Residue replacements in a minibinder against an Xcc1710-like domain-containing protein

The target was the Xcc1710-like domain-containing protein from Legionellales.

Target sequence: MQITREQRDKHSIQGYSETEIKINSVVYTQNLWVSRETINADWRPQTIRELNVAILEPLLVLQPEVIVIGHNTGGAQPPVEVLQHLSKLKIGLECMNIGAASRTFNILLSEGRAVALGIIF

Starting binder sequence: SDRERARSLALRILGAGDDREEMREYLRGLREAYSDPEVREAFERLAAEIARALDEPEFDPEEVHAAAREFLRQ

This is the structural model for those sequences.
Amino acid sequence: MQITREQRDKHSIQGYSETEIKINSVVYTQNLWVSRETINADWRPQTIRELNVAILEPLLVLQPEVIVIGHNTGGAQPPVEVLQHLSKLKIGLECMNIGAASRTFNILLSEGRAVALGIIF
Amino acid sequence: SDRERARSLALRILGAGDDREEMREYLRGLREAYSDPEVREAFERLAAEIARALDEPEFDPEEVHAAAREFLRQ
């Protein structure tokens, strides 16, 4: 018996825009982070540039292969100390627009890989 | 490292969806010199798939996505 797609895709992104994310027919308009097991819509970074280890800590404890961050500020990069910290933990960090982040997250989730998504509107 | 940069580009290719211009941008990133022969060989295959797809009269991103997924499995 194959591992079911429903278990791998249980929090896949059903819809996205610059202002909304839809998961399990629920629309989110505030910043959130998502994993296969958890959706947390009480996540408070204001911009990609303000990310820090404390803000990422709930995602880091999941020990993902990669964290994908979707945002609307093209060209923005997280602080170098965040990149250095994640590199030491061997956790990838990829920042892209919300649509790209959502598509990447869905694909990695469907492959059964350990991925976490953060969305900053 | 070469391997981390390669993974980053493959993930961005998956995120590009069917955006032809975005894939062209990532193809340019794949052309950089890499010293690790396993990374270079795998990148040349991925770059060749992207270039082939972009040259087709009918753009089909699924072949590119499949190649990127295969790369990420390694």
């Amino acid at each position: 018996m194959q591992i079911t797609r429903e278990q791998r895709d249980k929090h896949s992104i059903q819809g996205y825009s610059e202002t909304e994310i839809k998961i399990n027919s629920v629309v989110y308009t505030q910043n959130l982070w998502v994993s296969r097991e958890t959706i947390n819509a009480d996540w408070r970074p204001q911009t990609i540039r303000e990310l820090n280890v404390a803000i990422l800590e709930p995602l880091l404890v999941l020990q993902p292969e990669v964290i994908v961050i979707g945002h609307n500020t093209g060209g923005a990069q997280p602080p170098v100390e965040v990149l250095q910290h994640l590199s030491k933990l061997k956790i990838g960090l990829e920042c892209m627009n919300i649509g790209a982040a959502s598509r990447t997250f869905n694909i990695l989730l469907s492959e059964g890989r350990a991925v976490a998504l953060g969305i900053i509107f | 490292s070469d391997r981390e940069r390669a993974r980053s580009l493959a993930l961005r290719i998956l995120g590009a969806g069917d955006d032809r211009e975005e894939m062209r941008e990532y193809l340019r990133g794949l052309r950089e010199a890499y010293s690790d022969p396993e990374v270079r060989e795998a990148f040349e295959r991925l770059a060749a798939e992207i270039a082939r797809a972009l040259d087709e009269p009918e753009f089909d991103p699924e072949e590119v996505h499949a190649a990127a997924r295969e790369f990420l499995r390694q």

All structures and changes in binding reported here were computed, and none was measured.

Round 1. R40T/H65T/F71V altered one loop residue and two helix 4 residues of the starting binder, none in steady contact with the target. Predicted affinity increased relative to the start, and the variant became the running best. The new residues made no steady contact either. Elsewhere, binder E22 gained a hydrogen bond to target N97 and a salt bridge to R103, while binder R69 lost its packing against target I107 and binder R73 its salt bridge to target E111. The benefit was presumably indirect and could not be assigned to one replacement.

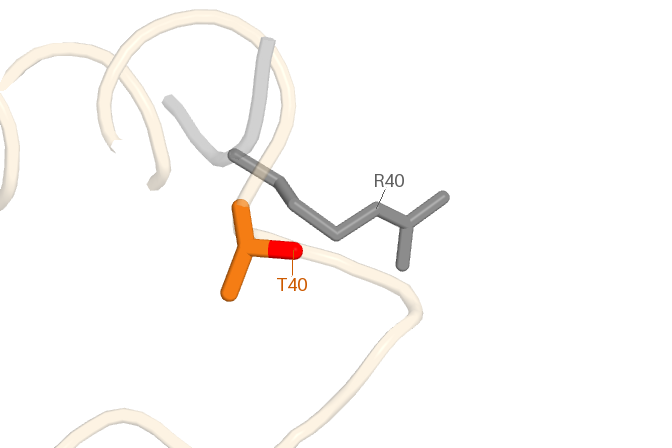
R40T, with the old binder laid onto the new pose, the old side chain gray and the new one orange; target residues, otherwise blue, are too distant to be drawn. Throughout, dashed lines are the polar contacts of just the one model drawn; the description keeps to bonds found in a majority of the models.

Round 2. L11Y replaced a helix 1 leucine that lay against target E94, T104 and L108 and made a backbone hydrogen bond to T104. Placed in the running best, it gave a large favorable shift in predicted binding and was carried forward. The tyrosine kept those contacts, reached target V66 and hydrogen-bonded to E65, and binder E4 gained a hydrogen bond to target S87. The ring probably covered this partly nonpolar patch more fully while presenting its hydroxyl to the neighboring carboxylate.

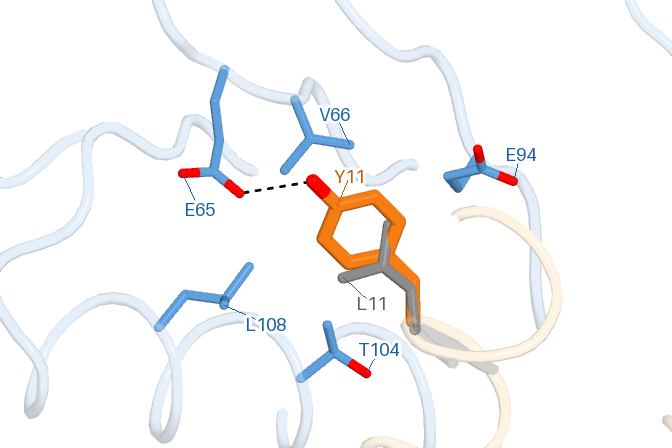
L11Y with target E65, V66, E94, T104 and L108.

Round 3. A16K lengthened a helix 1 residue that only grazed target R103. Against the running best, it likely lost heavily on predicted binding and was discarded. The lysine met target A100 and binder L14 reached target L108, but binder Y11 stopped packing against target T104, and binder E4 and E22 lost their hydrogen bonds. A long cation near target R103 may have caused crowding and repulsion.

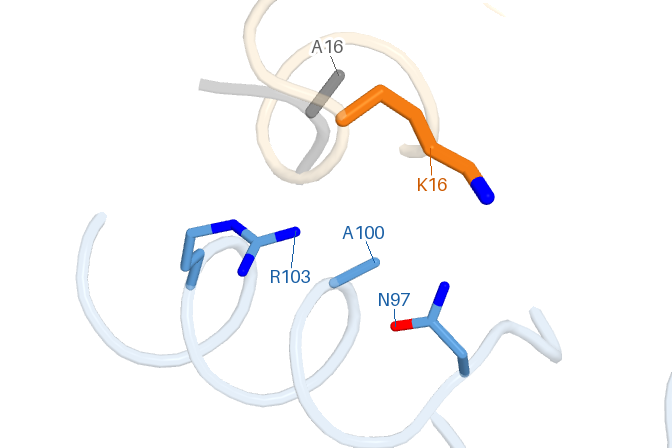
A16K with target N97, A100 and R103.

Round 4. Y11I/Y34L/D55A replaced the tyrosine spanning target E65, V66, E94, T104 and L108, along with loop and helix 3 residues lacking steady contacts. The modelled complex seemed far more loosely bound, and the variant was dropped. Binder I11 touched only target E94, and binder E4 and E22 lost their polar contacts, although binder R69 gained packing against target I107 and E111. The shorter, branched isoleucine probably could not cover the tyrosine's site.

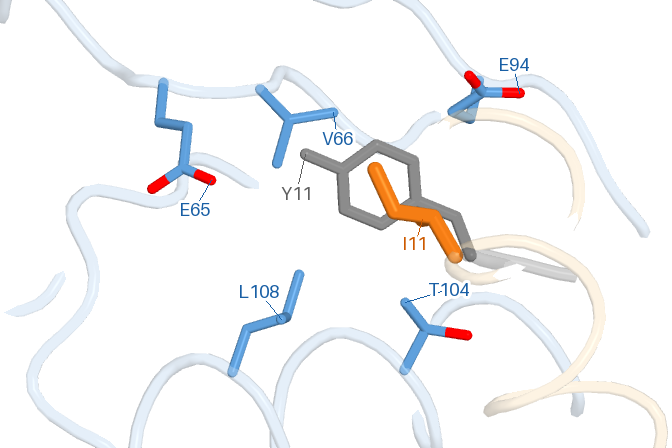
Y11I with target E65, V66, E94, T104 and L108.

Round 5. L14S put serine in place of the helix 1 leucine resting on target I107. Predicted affinity decreased sharply relative to the running best, so the leucine stayed. No reliable bound arrangement emerged. This single replacement suggested that nonpolar cover of target I107, which a small polar side chain cannot supply, was important.

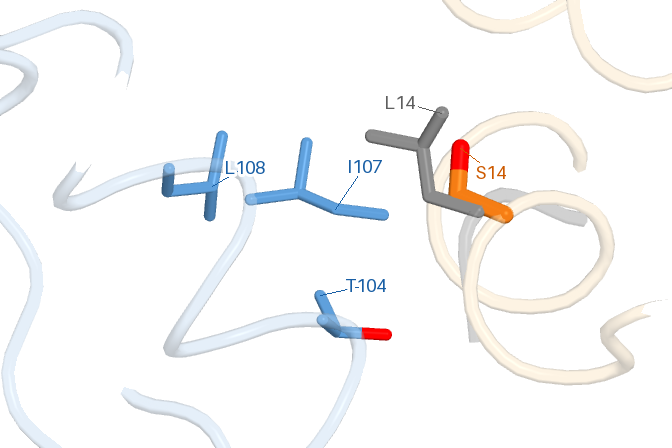
L14S with target T104, I107 and L108.

Round 6. R7Y/Y11N/G15Q changed the helix 1 tyrosine, the arginine paired with target E65, and the glycine whose backbone hydrogen-bonded to target R103 and T104. In the running best, the set shifted predicted binding very unfavorably and was not kept. The binder could not be placed with confidence. Glutamine may have obstructed the close backbone approach that glycine allowed, though its effect was not isolated.

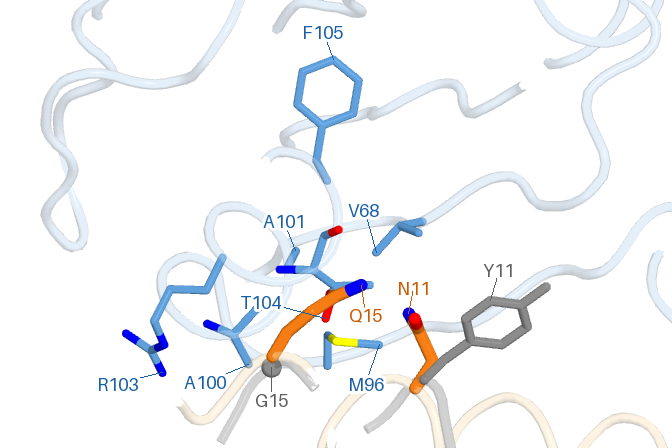
Y11N/G15Q laid onto the earlier design's pose, with target residues including M96, A100, R103 and T104.

Round 7. E4A/Y11I/A48G replaced the helix 1 glutamate bonded to target S87, the interface tyrosine, and a helix 3 alanine without steady contact. The variant was predicted to lose to the running best by a wide margin and was set aside. Binder I11 touched only target V66 and E94, and the other new residues made no steady contact. Binder E22 and Y26 lost their bonds to target N97, and E22 its salt bridge. Poor coverage by isoleucine was again a plausible cause.

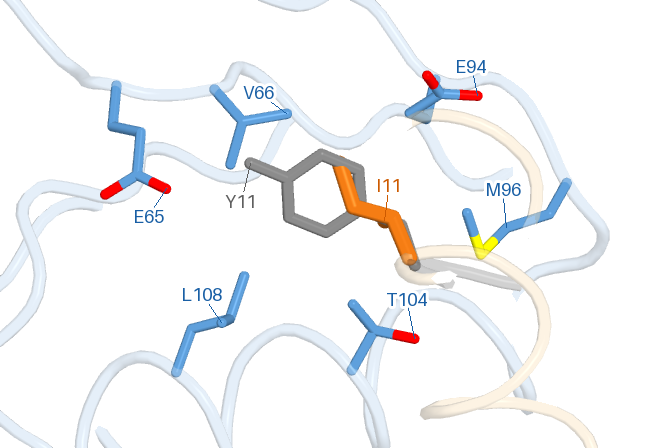
Y11I with target E65, V66, E94, M96, T104 and L108.

Round 8. E4G/Y11Q/Y26D exchanged three binder side chains that hydrogen-bonded to target S87, E65 and N97, respectively, the last from helix 2. The computed complex seemed much more loosely bound, and the running best stood. No dependable pose was found. Glutamine can form hydrogen bonds but lacks a ring's packing surface, and glycine may have loosened helix 1.

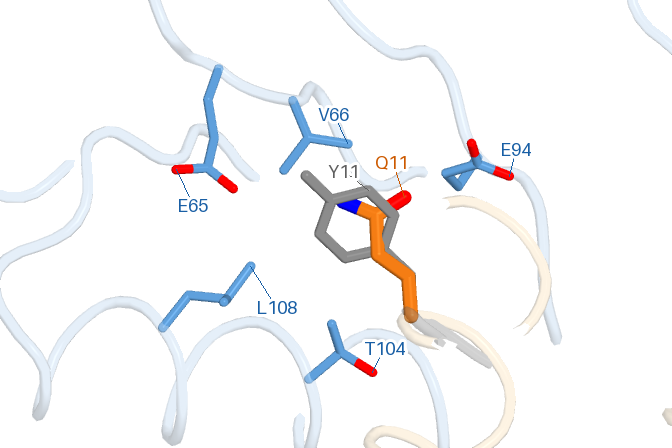
Y11Q laid onto the earlier design's pose, with target E65, V66, E94, T104 and L108.

Round 9. Y11E/L14A/L72F altered the tyrosine, the leucine on target I107, and the helix 4 leucine with a backbone hydrogen bond to target R113. Expected affinity fell far below that of the running best, and the variant was rejected. Its placement was uncertain. Glutamate at binder position 11 would have faced the acidic target E65 and E94, probably adding repulsion to the loss of nonpolar surface.

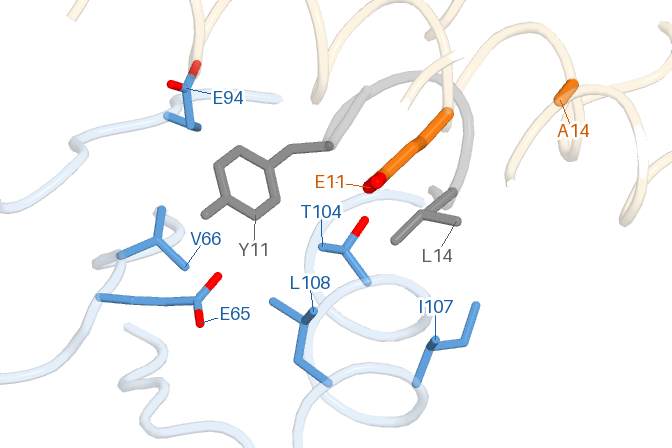
Y11E/L14A laid onto the earlier design's pose, with target residues including E65, E94 and I107.

Round 10. E25G/A53L/R69K changed residues of helices 2 and 3 that had no steady contact, and the helix 4 arginine salt-bridged to target E111. Placed in the running best, the set shifted predicted binding favorably, and all three were carried forward. Binder K69 kept the salt bridge and also packed against target E111, while binder Y26 lost its bond to target N97. Lysine may have fitted better, but indirect effects of the other replacements could not be excluded.

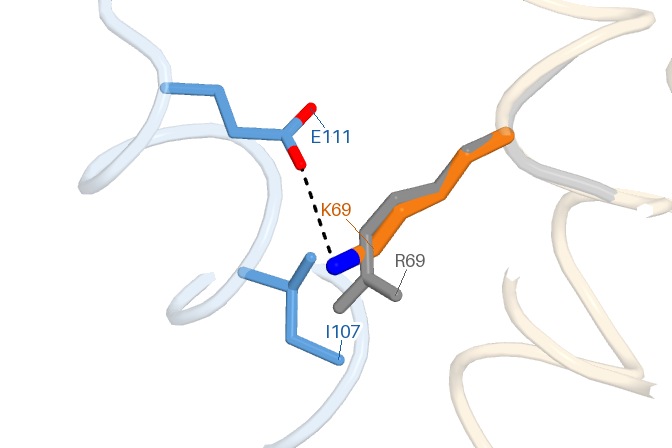
R69K with target I107 and E111.

Round 11. Y11I/R12M/K69R replaced the tyrosine, the lysine on target E111, and a helix 1 arginine that paired with target E94 and hydrogen-bonded to the C95 backbone. Against the running best, it likely lost greatly on modelled binding and was discarded. Binder I11 touched only target V66 and E94, binder M12 lay against target M96, and binder R69 retained the salt bridge. The lost contacts at positions 11 and 12 were the likelier causes.

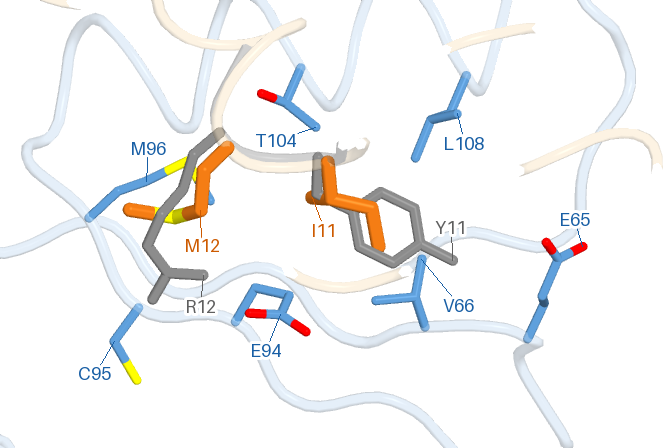
Y11I/R12M with target residues including V66, E94, C95 and M96.

Round 12. Y11L/A16G/L72I returned the tyrosine to leucine and changed the alanine near target R103 and the leucine bonded to target R113. The predicted complex seemed far more loosely bound, and the set was dropped. Binder L11 lacked the contacts with target E65 and V66 and the packing against T104, and binder E4 lost its bond to target S87. Binder I72 kept the backbone bond and reached target L108. Reversal of round 2 probably explained much of the loss.

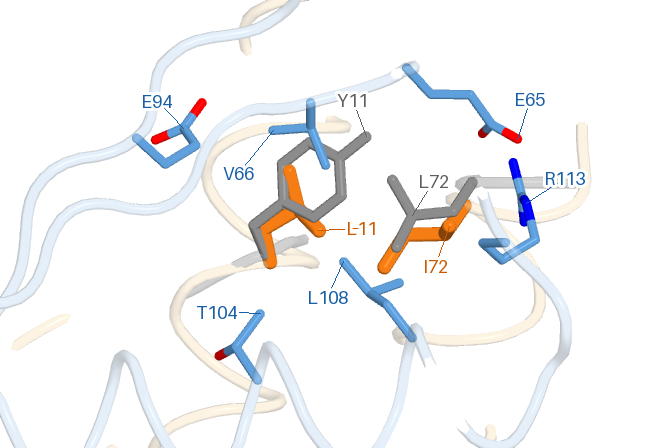
Y11L/L72I with target residues including E65, V66, L108 and R113.

Round 13. R12G removed the binder side chain that engaged target E94 and the C95 backbone. Predicted affinity decreased steeply relative to the running best, so the arginine was retained. No trustworthy pose resulted. The arginine's two polar contacts probably anchored helix 1, although glycine could also have destabilized the helix itself.

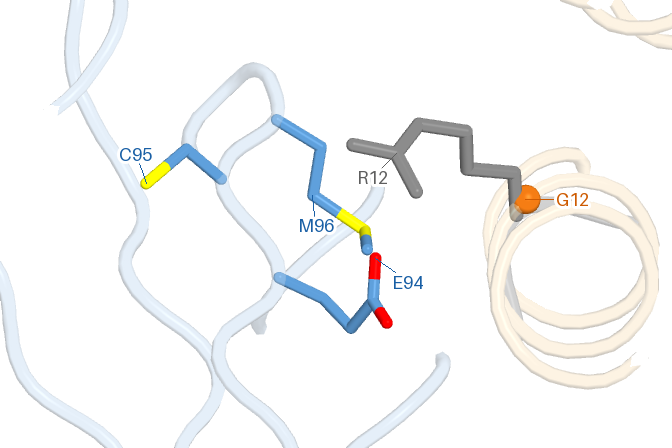
R12G laid onto the earlier design's pose, with target E94, C95 and M96.

Round 14. R7D/Y11F/L72Q reversed the charge paired with target E65, removed the hydroxyl bonded to that same residue, and replaced the leucine at target R113. The set shifted computed binding very unfavorably from the running best and was not adopted. Binder F11 kept most of the packing, binder D7 only brushed target E94, and binder Q72 hydrogen-bonded to target R113. Binder L14 left target I107. Losing both links to target E65 may have mattered, but the hydroxyl's share was not isolated.

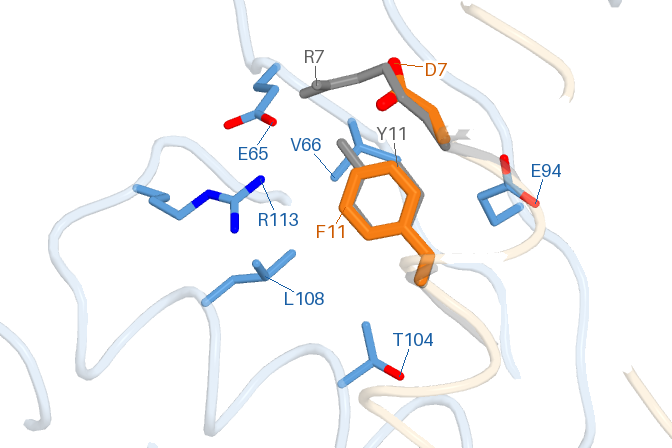
R7D/Y11F with target residues including E65, V66, E94 and R113.

Round 15. E22N shortened and neutralized the helix 2 glutamate salt-bridged to target R103. Against the running best, it likely tied on predicted binding, and the glutamate stayed. The asparagine made only marginal contact with target R103. The salt bridge therefore appeared to contribute little, as is common for ion pairs that compete with water.

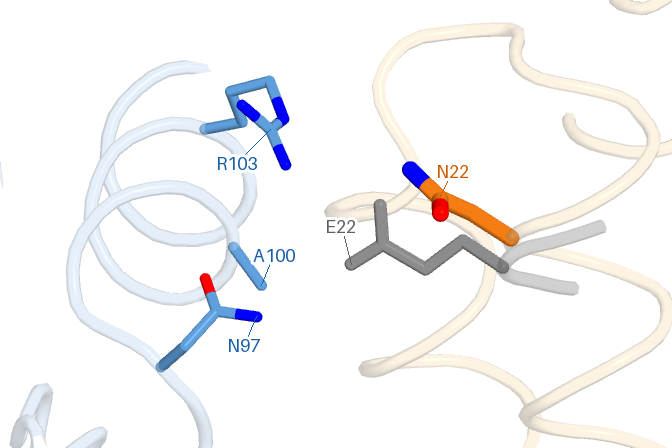
E22N with target N97, A100 and R103.

Round 16. Y11E/R12L/L14G replaced helix 1 residues whose target partners included E65, E94 and I107, respectively. The modelled complex seemed much more loosely bound, and the variant was discarded. The binder adopted a different pose, with its L12 against target R103 and I107, its E11 grazing I107, and its G14 without steady contact. Too little of the original interface may have remained to hold the helix in place.

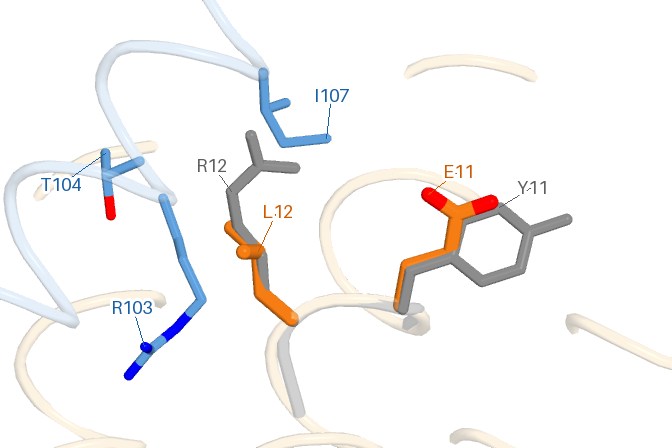
Y11E/R12L, with the old binder laid onto the new pose, beside target R103, T104 and I107.

Round 17. S8E/R12F/K69L replaced the helix 1 serine and arginine bonded to target E94 and the lysine paired with target E111. Predicted affinity decreased greatly relative to the running best, which was kept. The bound geometry was unresolved. Removing two cations and placing an acid near target E94 probably spoiled the charge match.

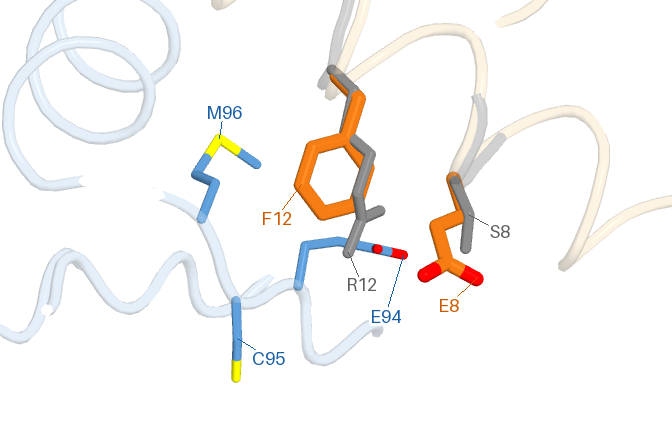
S8E/R12F laid onto the earlier design's pose, with target E94, C95 and M96.

Round 18. S8H/Y11W/R12W introduced bulky rings at three helix 1 positions that all contacted target E94. Placed in the running best, they gave a large unfavorable shift in predicted binding and were rejected. No convincing pose was obtained. Crowding and lost polar bonds were plausible causes, though the three effects could not be separated.

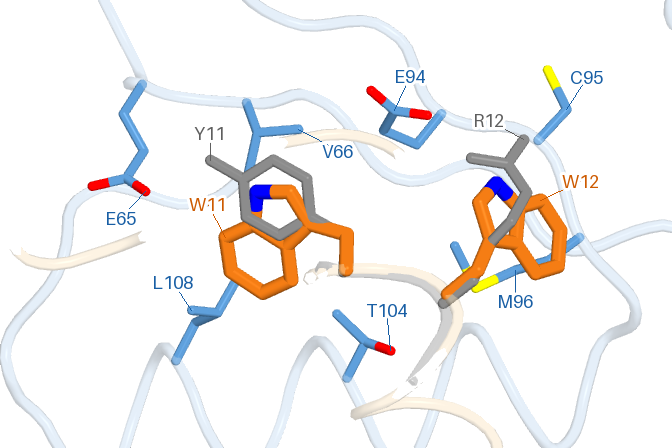
Y11W/R12W laid onto the earlier design's pose, with target residues including E65, E94, C95 and T104.

The best design overall came from round 10. It carried L11Y/E25G/R40T/A53L/H65T/R69K/F71V, had a confidently modelled interface, and was predicted to bind far better than the start.

Final binder sequence: SDRERARSLAYRILGAGDDREEMRGYLRGLREAYSDPEVTEAFERLAAEIARLLDEPEFDPEEVTAAAKEVLRQ

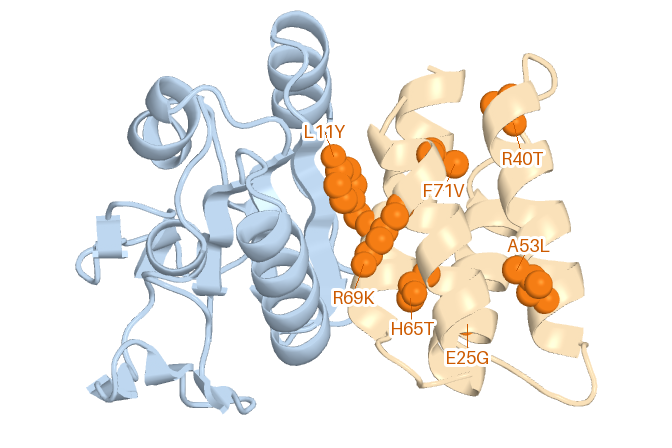
The final complex, with the target pale blue, the binder pale orange and the side chains that differ from the start as orange spheres.

The predictions favored an interface carried by binder helix 1. Tyrosine at position 11, the only improvement isolated by a single replacement, combined packing against target V66, E94, T104 and L108 with a hydrogen bond to E65. Single replacements also supported arginine at binder position 12, facing target E94 and C95, and a nonpolar leucine at 14, covering target I107. Small residues were favored at binder positions 15 and 16, near target R103, although glycine 15 was changed only in combination.

Evidence from combined replacements further favored cations at binder positions 7 and 69, opposite target E65 and E111, and a small hydrogen-bonding residue at 8. Binder position 72 reached target R113 with several side chains, and the salt bridge from binder E22 appeared dispensable. The predictions argued against trimming binder positions 11, 12 and 14 or placing lysine at 16 and, less directly, against setting acids beside target E65 and E94 or crowding E94 with several bulky rings.